# Side-chain choices for a minibinder against PncC

This site on nicotinamide-nucleotide amidohydrolase PncC mixes oily side chains with charged and polar ones. A binder must cover the former without depriving the latter of water or a partner. All structures and outcomes here are computed rather than measured, so experiments could disagree.

Target: MDNTIEENTIAIEKNLPLKVGKMLIEKNISISCAESCTGGLFAQTLTDIPGISAVFDRGIITYSNQAKIEELGVKKETLDRYGAVSEETSIEMAQGIQRVSKSRIGVSVTGVAGPGGGTIEKPVGLVYVCAVFDQKRICRKLSLQGDRKLNRAMSVLVMFELIQELIN

Starting binder: SSPEVRRYEAIIDELYEIILTLMMRVYAHQQRVEKLEANGDYYSSESMQAEVRELRRIIARLIRQIAKLLRKKRRVERLRRAAQ

Here is the predicted structure of the unmutated complex.
């Protein structure tokens, strides 16, 4: 029986960004983000939180493969072999932003928010999220059912969920 | 904008909030399914997977309703422009 998990999941889904931001500030845990399909929505959501500048250093929107290589050190071999929308790329994006910003947390997102851009192998709604905290890492593969606006919003919420899991 | 357009916008915004909440529930259920199956509890997992399938059907219906309302809103906007 695990009533604690069910209560927390139900009670805080919409308020998750505020809760996580407060925890980062209280614990003085630095964070930076690497976005692609979300277009800066994670950084926007995070920077709405009062006092977040104490822990947030930067966000980089790497919308092209070349930007992922140049800004985050994503390997060209990774992009060639697995593509931009892959677990492997999401890991390198998160580790890259963690390294270049010298933040304790790097969080990344790459995917196909829609309405176009999908393929049979990488359909609309496929999103990978990765968060790294010091030497710990959590990744998630999402198969989302919304339109572009909903898929981007849900991706950002999962980014906060992974951060919460890492810092608890 | 006109009162009619604002009414469409309010309904559409409410539907987006509802759908996001349902998508969060789908996500939470799928995480629970993964934990249950890792522990071998396939009976509890099947019940949650059935709920996920129902939530996805509801989400798809609501997204279609948003598309319909957006078309109605745009028609009103065009008619008002033509009357100017």
């Amino acid at each position: 029986m695990d009533n604690t998990i069910e209560e927390n999941t139900i009670a805080i889904e919409k308020n998750l960004p505020l809760k996580v931001g407060k925890m980062l500030i209280e614990k003085n845990i630095s964070i930076s983000c690497a976005e692609s399909c979300t277009g800066g929505l994670f950084a926007q959501t995070l920077t709405d939180i009062p006092g977040i500048s104490a822990v947030f250093d930067r966000g980089i929107i790497t919308y092209s493969n070349q930007a992922k290589i140049e800004e985050l050190g994503v390997k060209k071999e990774t992009l060639d072999r697995y593509g931009a929308v892959s677990e492997e790329t999401s890991i390198e994006m998160a580790q890259g932003i963690q390294r270049v910003s010298k933040s304790r947390i790097g969080v990344s997102v790459t995917g196909v928010a829609g309405p176009g851009g999908g393929t049979i192998e990488k359909p609309v709604g496929l999103v990978y999220v990765c968060a790294v905290f010091d030497q710990k890492r959590i990744c998630r593969k999402l198969s989302l059912q919304g339109d572009r606006k909903l898929n981007r919003a849900m991706s950002v919420l999962v980014m906060f969920e992974l951060i919460q899991e890492l810092i608890n | 904008s006109s009162p009619e357009v604002r009414r469409y916008e309010a309904i559409i915004d409410e539907l987006y909030e509802i759908i996001l909440t349902l998508m969060m529930r789908v996500y939470a259920h799928q995480q629970r399914v993964e934990k249950l199956e890792a522990n071998g509890d396939y009976y509890s997992s099947e019940s949650m997977q059935a709920e996920v399938r129902e939530l996805r059907r509801i989400i798809a219906r609501l997204i279609r309703q948003i598309a319909k309302l957006l078309r109605k809103k745009r028609r009103v906007e065009r008619l008002r422009r033509a009357a100017q």

Each design is compared with the current lead, initially the starting binder. Residues belong to the binder unless marked as the target's.

## E to W at position 17, M to K at position 24

Q: Do these substitutions weaken or strengthen the predicted grip?

A: They weaken it greatly. In helix 1, E17 grazes target K14, while M24 rests on target M154 and L157. Burying a charge there may be costly, but the variant cannot be placed reliably.

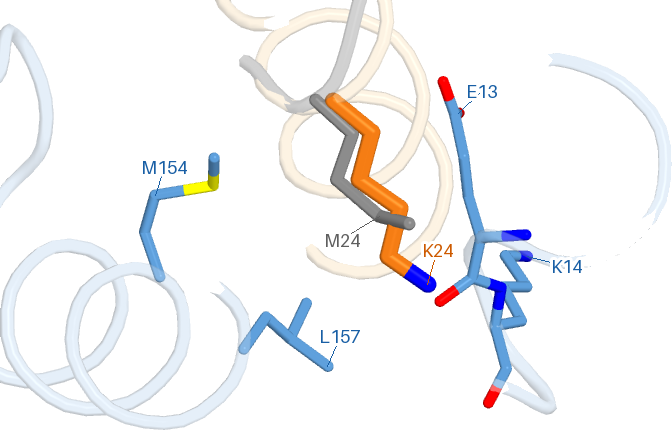
M to K at position 24, overlaid on the earlier pose, with the old side chain gray, the new orange, and target E13, K14, M154 and L157 blue. These views use one predicted model apiece and draw its polar contacts as dashes; the description keeps to bonds found in a majority of the models.

## I to F at position 19, A to Q at position 28

Q: Does this pair do anything to binding at all?

A: Yes, predicted binding falls sharply. I19 contacts target L150, and A28 brushes target T9. Larger side chains could crowd helix 1, though no dependable pose confirms this.

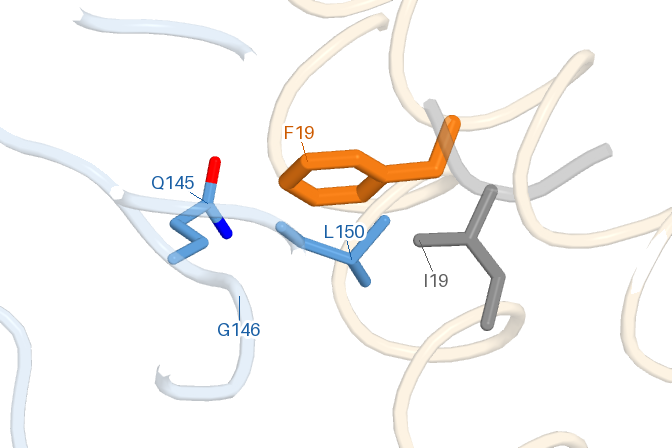
I to F at position 19, with target Q145, G146 and L150.

## Y to W at position 16, M to K at position 24

Q: If both were made, would binding suffer?

A: Yes, severely in the prediction, and the pose is uncertain. Y16 hydrogen-bonds to target D147, and tryptophan lacks its hydroxyl. K24 again falls under suspicion, but is not tested alone.

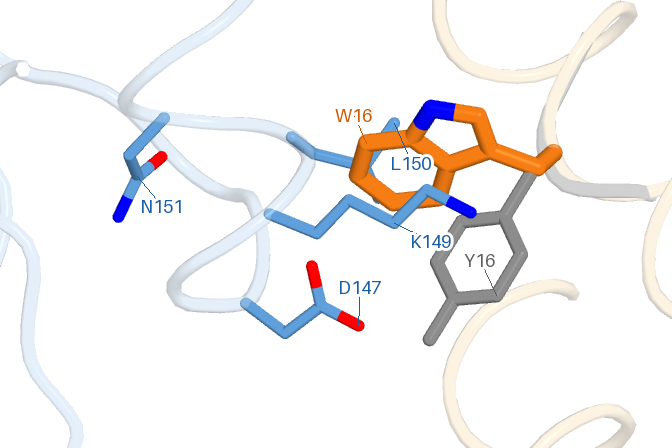
Y to W at position 16, overlaid on the earlier pose, with target D147, K149 and L150.

## R to K at position 56, L to R at position 79

Q: Before I order this design, does it hurt binding?

A: No, it is predicted to help, and becomes the current lead. In helix 2, K56 meets target Q145 as R56 does, and neither residue at 79 has a steady target contact. The contacts leave the gain unexplained.

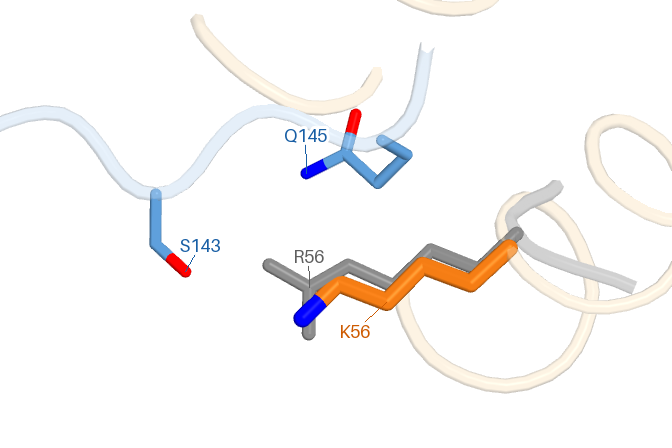
R to K at position 56, with target S143 and Q145.

## Y to V at position 27, K to L at position 56

Q: Could you advise whether this loosens or tightens the modelled grip?

A: It loosens it greatly, leaving no trustworthy pose. Y27 lies against target L142, M154 and V158, among others, and hydrogen-bonds to target R140 and E161. Valine lacks both ring and hydroxyl, though replacing K56 beside target Q145 may also matter.

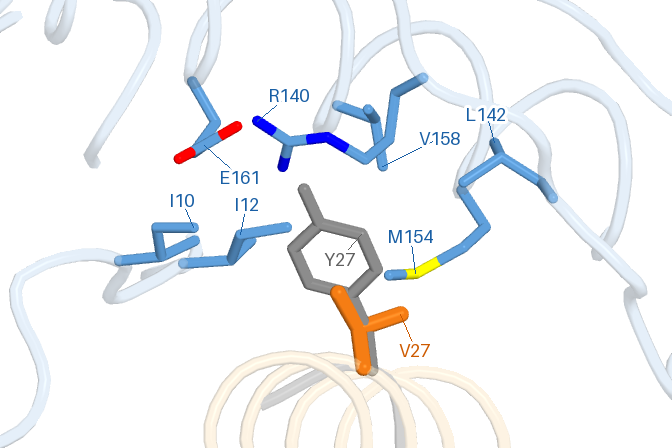
Y to V at position 27, overlaid on the earlier pose, with target R140, L142, M154, V158 and E161.

## Q to D at position 31, I to H at position 63

Q: Do these substitutions affect binding at all?

A: Yes, predicted binding is far weaker. Q31 hydrogen-bonds to target R140, and I63 sits against target G146. Aspartate may be too short, or histidine may fit that loop poorly, but the new arrangement is unresolved.

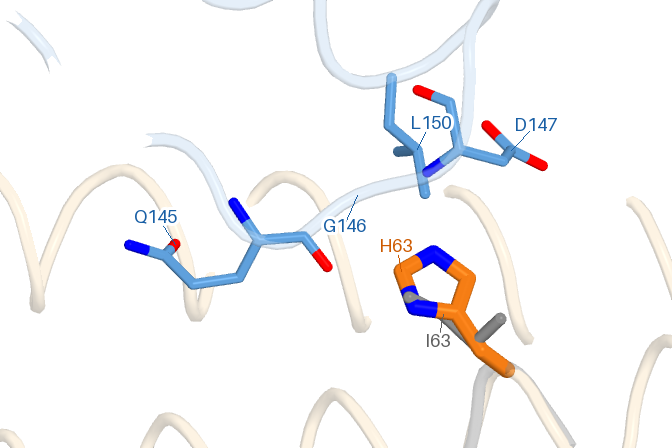
I to H at position 63, overlaid on the earlier pose, with target Q145, G146 and D147.

## Q to E at position 30, Q to R at position 31

Q: Would binding suffer with this pair?

A: No, it is expected to improve, making this the current lead. E30 gains a faint contact with target Q145. R31 stays against target R140 but gives up Q31's hydrogen bond and brings like charges together. Arginines can stack, yet these contacts do not clearly explain the gain.

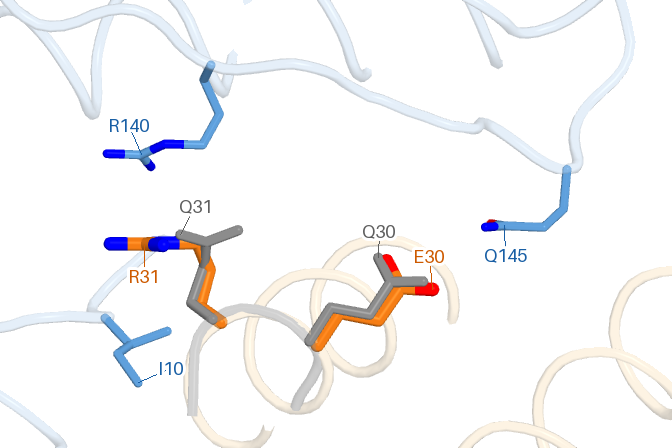
Q to E at position 30 and Q to R at position 31, with target I10, R140 and Q145.

## V to A at position 26, R to F at position 31

Q: Before this goes on the order sheet, does it hurt binding?

A: Yes, predicted binding suffers badly. A26 loses valine's light touch on target Q145. F31 contacts target I10 and R140 and removes the like-charge pairing, so the size of the loss is hard to explain.

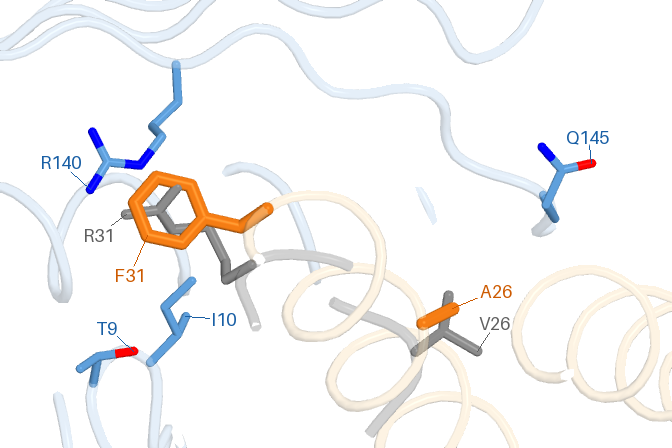
V to A at position 26 and R to F at position 31, with target I10, R140 and Q145.

## Y to D at position 16, R to L at position 79

Q: Does this weaken or strengthen the computed grip?

A: It strengthens it, and both substitutions join the current lead. D16 trades tyrosine's hydrogen bond to target D147 for a salt bridge with target K149, which may outweigh repulsion between the aspartates. The restored L79 has no steady target contact. Elsewhere, H29 and E51 engage target T9 and I5 respectively, while K56 and I59 leave target Q145.

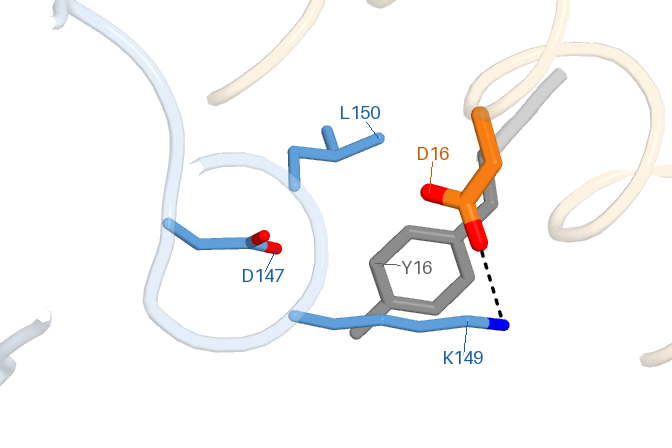
Y to D at position 16, with target D147, K149 and L150.

## E to Y at position 17, V to Y at position 26

Q: Do two tyrosines do anything to binding?

A: Yes, they greatly weaken predicted binding. Position 17 loses its salt bridge with target K14, and position 26 its slight contact with target Q145. The binder shifts, and T21 and M24 also release target K14, suggesting that this lysine is an anchor.

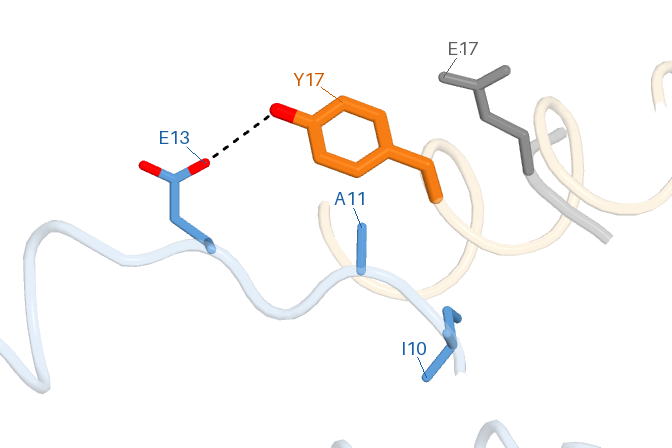
E to Y at position 17, the old binder overlaid on the new pose, with target I10, A11 and E13.

## I to L at position 19, M to R at position 24

Q: If these were made, would binding suffer?

A: Yes, a large loss is predicted. L19 keeps the contact with target L150. R24 still reaches target M154 and L157, but exchanges target I12 and K14 for a salt bridge with target E13. As the pose moves, E17 and T21 lose their bonds to target K14, perhaps costing more than the new bridge provides.

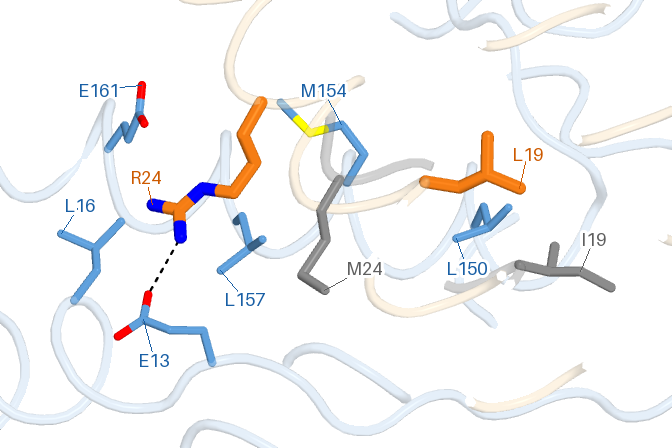
I to L at position 19 and M to R at position 24, the old binder overlaid on the new pose, with target E13, L150, M154 and L157.

## D to N at position 16, I to T at position 63

Q: Before I order this pair, does it hurt binding?

A: Yes, modelled binding suffers. Uncharged N16 still touches target L150 but loses the salt bridge with target K149. The smaller T63 leaves target Q145, and the binder shifts. Either loss could be responsible.

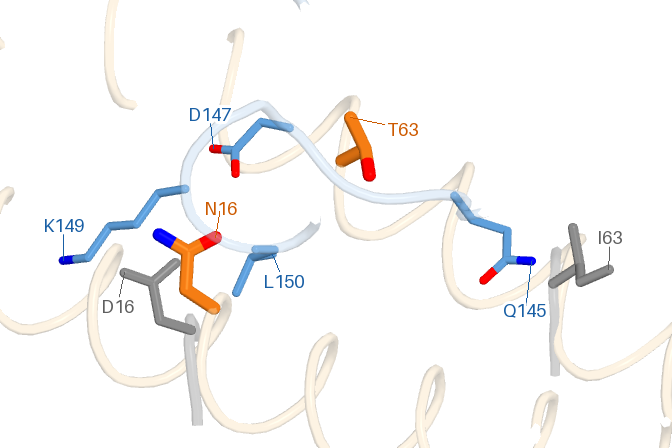
D to N at position 16 and I to T at position 63, with target Q145, K149 and L150.

## M to I at position 23, R to K at position 25

Q: Could you tell me whether this weakens or strengthens the grip?

A: Neither, the predicted grip is essentially unchanged, and the current lead stays. M23 touches target L144, G146, L150 and M154, whereas I23 keeps only the last. K25 loses arginine's salt bridge with target E6. The contacts do not explain this tolerance.

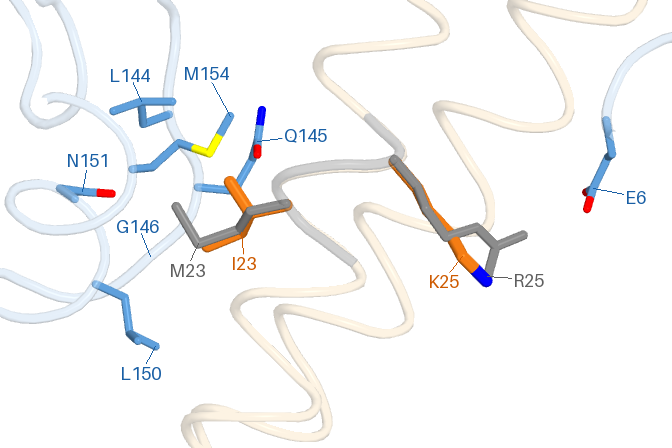
M to I at position 23 and R to K at position 25, with target E6, L144, G146, L150 and M154.

## E to D at position 30, I to A at position 66

Q: Does shortening these side chains affect binding at all?

A: Yes, computed binding drops steeply. E30 skims target S143 and Q145, and I66 leans on target Q145. Neither replacement holds a contact, probably for lack of reach, and the binder shifts.

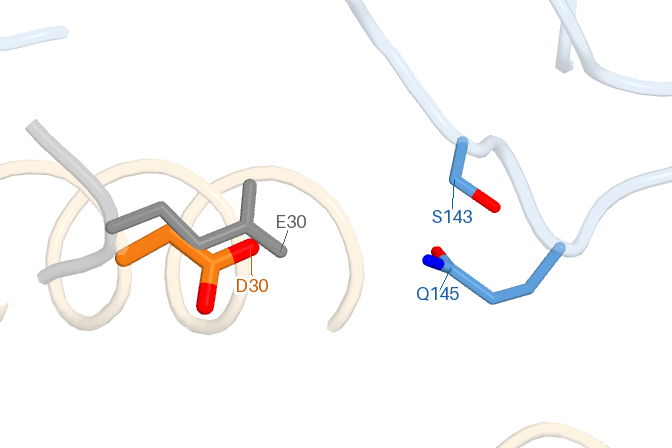
E to D at position 30, with target S143 and Q145.

## D to S at position 16, E to N at position 54

Q: Would binding suffer without these two acids?

A: Yes, it is predicted to weaken. S16 loses the salt bridge with target K149 and only grazes target L150. N54 gives up glutamate's contacts with target M1 and I5, and the pose moves. Relieving repulsion from target D147 and D2 apparently does not compensate.

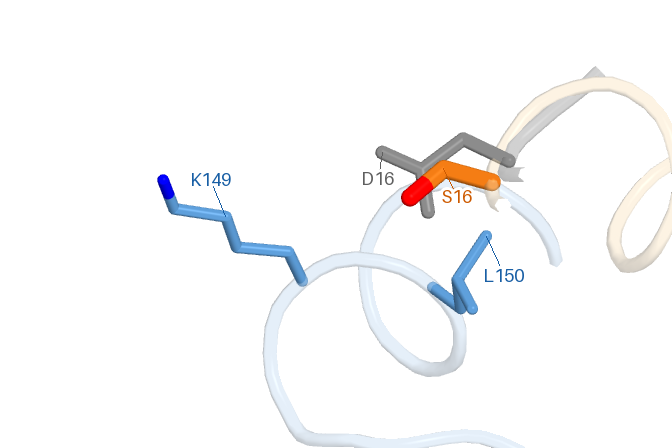
D to S at position 16, with target K149 and L150.

## E to V at position 54, L to H at position 70

Q: Before I add this to the order, does it hurt binding?

A: Yes, predicted binding declines. Position 54 loses target M1 and I5, and position 70 loses target G146 and D147. Helix 2 may need support at either place, or both.

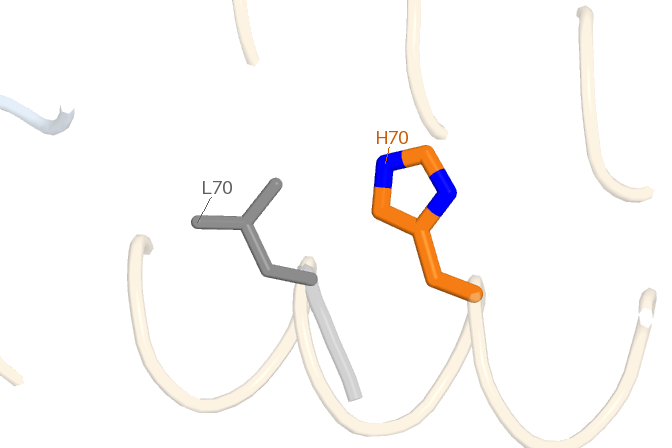
L to H at position 70, the old binder overlaid on the new pose, with no target residue near enough to draw.

## What the predictions favor

The best design carries Y to D at position 16, Q to E at position 30, Q to R at position 31 and R to K at position 56. It ranks far above the start, with a confidently predicted interface.

Best design: SSPEVRRYEAIIDELDEIILTLMMRVYAHERRVEKLEANGDYYSSESMQAEVRELKRIIARLIRQIAKLLRKKRRVERLRRAAQ

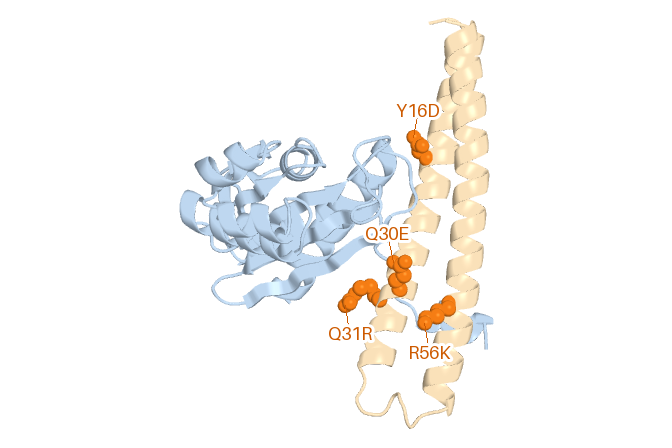
The final complex, with the target pale blue, the binder pale orange and side chains that differ from the start as orange spheres.

Because the substitutions come in pairs, individual preferences are inferences. The predictions favor a nonpolar face on helix 1, where I19, L20, M23 and M24 cover target L150, M154 and L157. Beside them, Y27 supplies both a ring for packing and hydrogen bonds to target R140 and E161.

Around that core, they favor acids at 16 and 17 to pair with target K149 and K14, and the long side chains of E30 and R31. On helix 2, they favor aliphatic I63, I66 and L70 along the target loop from Q145 to D147, and E54 against target M1 and I5.

Isoleucine at 23 and lysine at 25 appear tolerated. The predictions argue against positive charge at 24, aromatic residues at 17, 19, 26 or 31, smaller side chains at 27, 30, 63 or 66, and removing the acids at 16 and 54.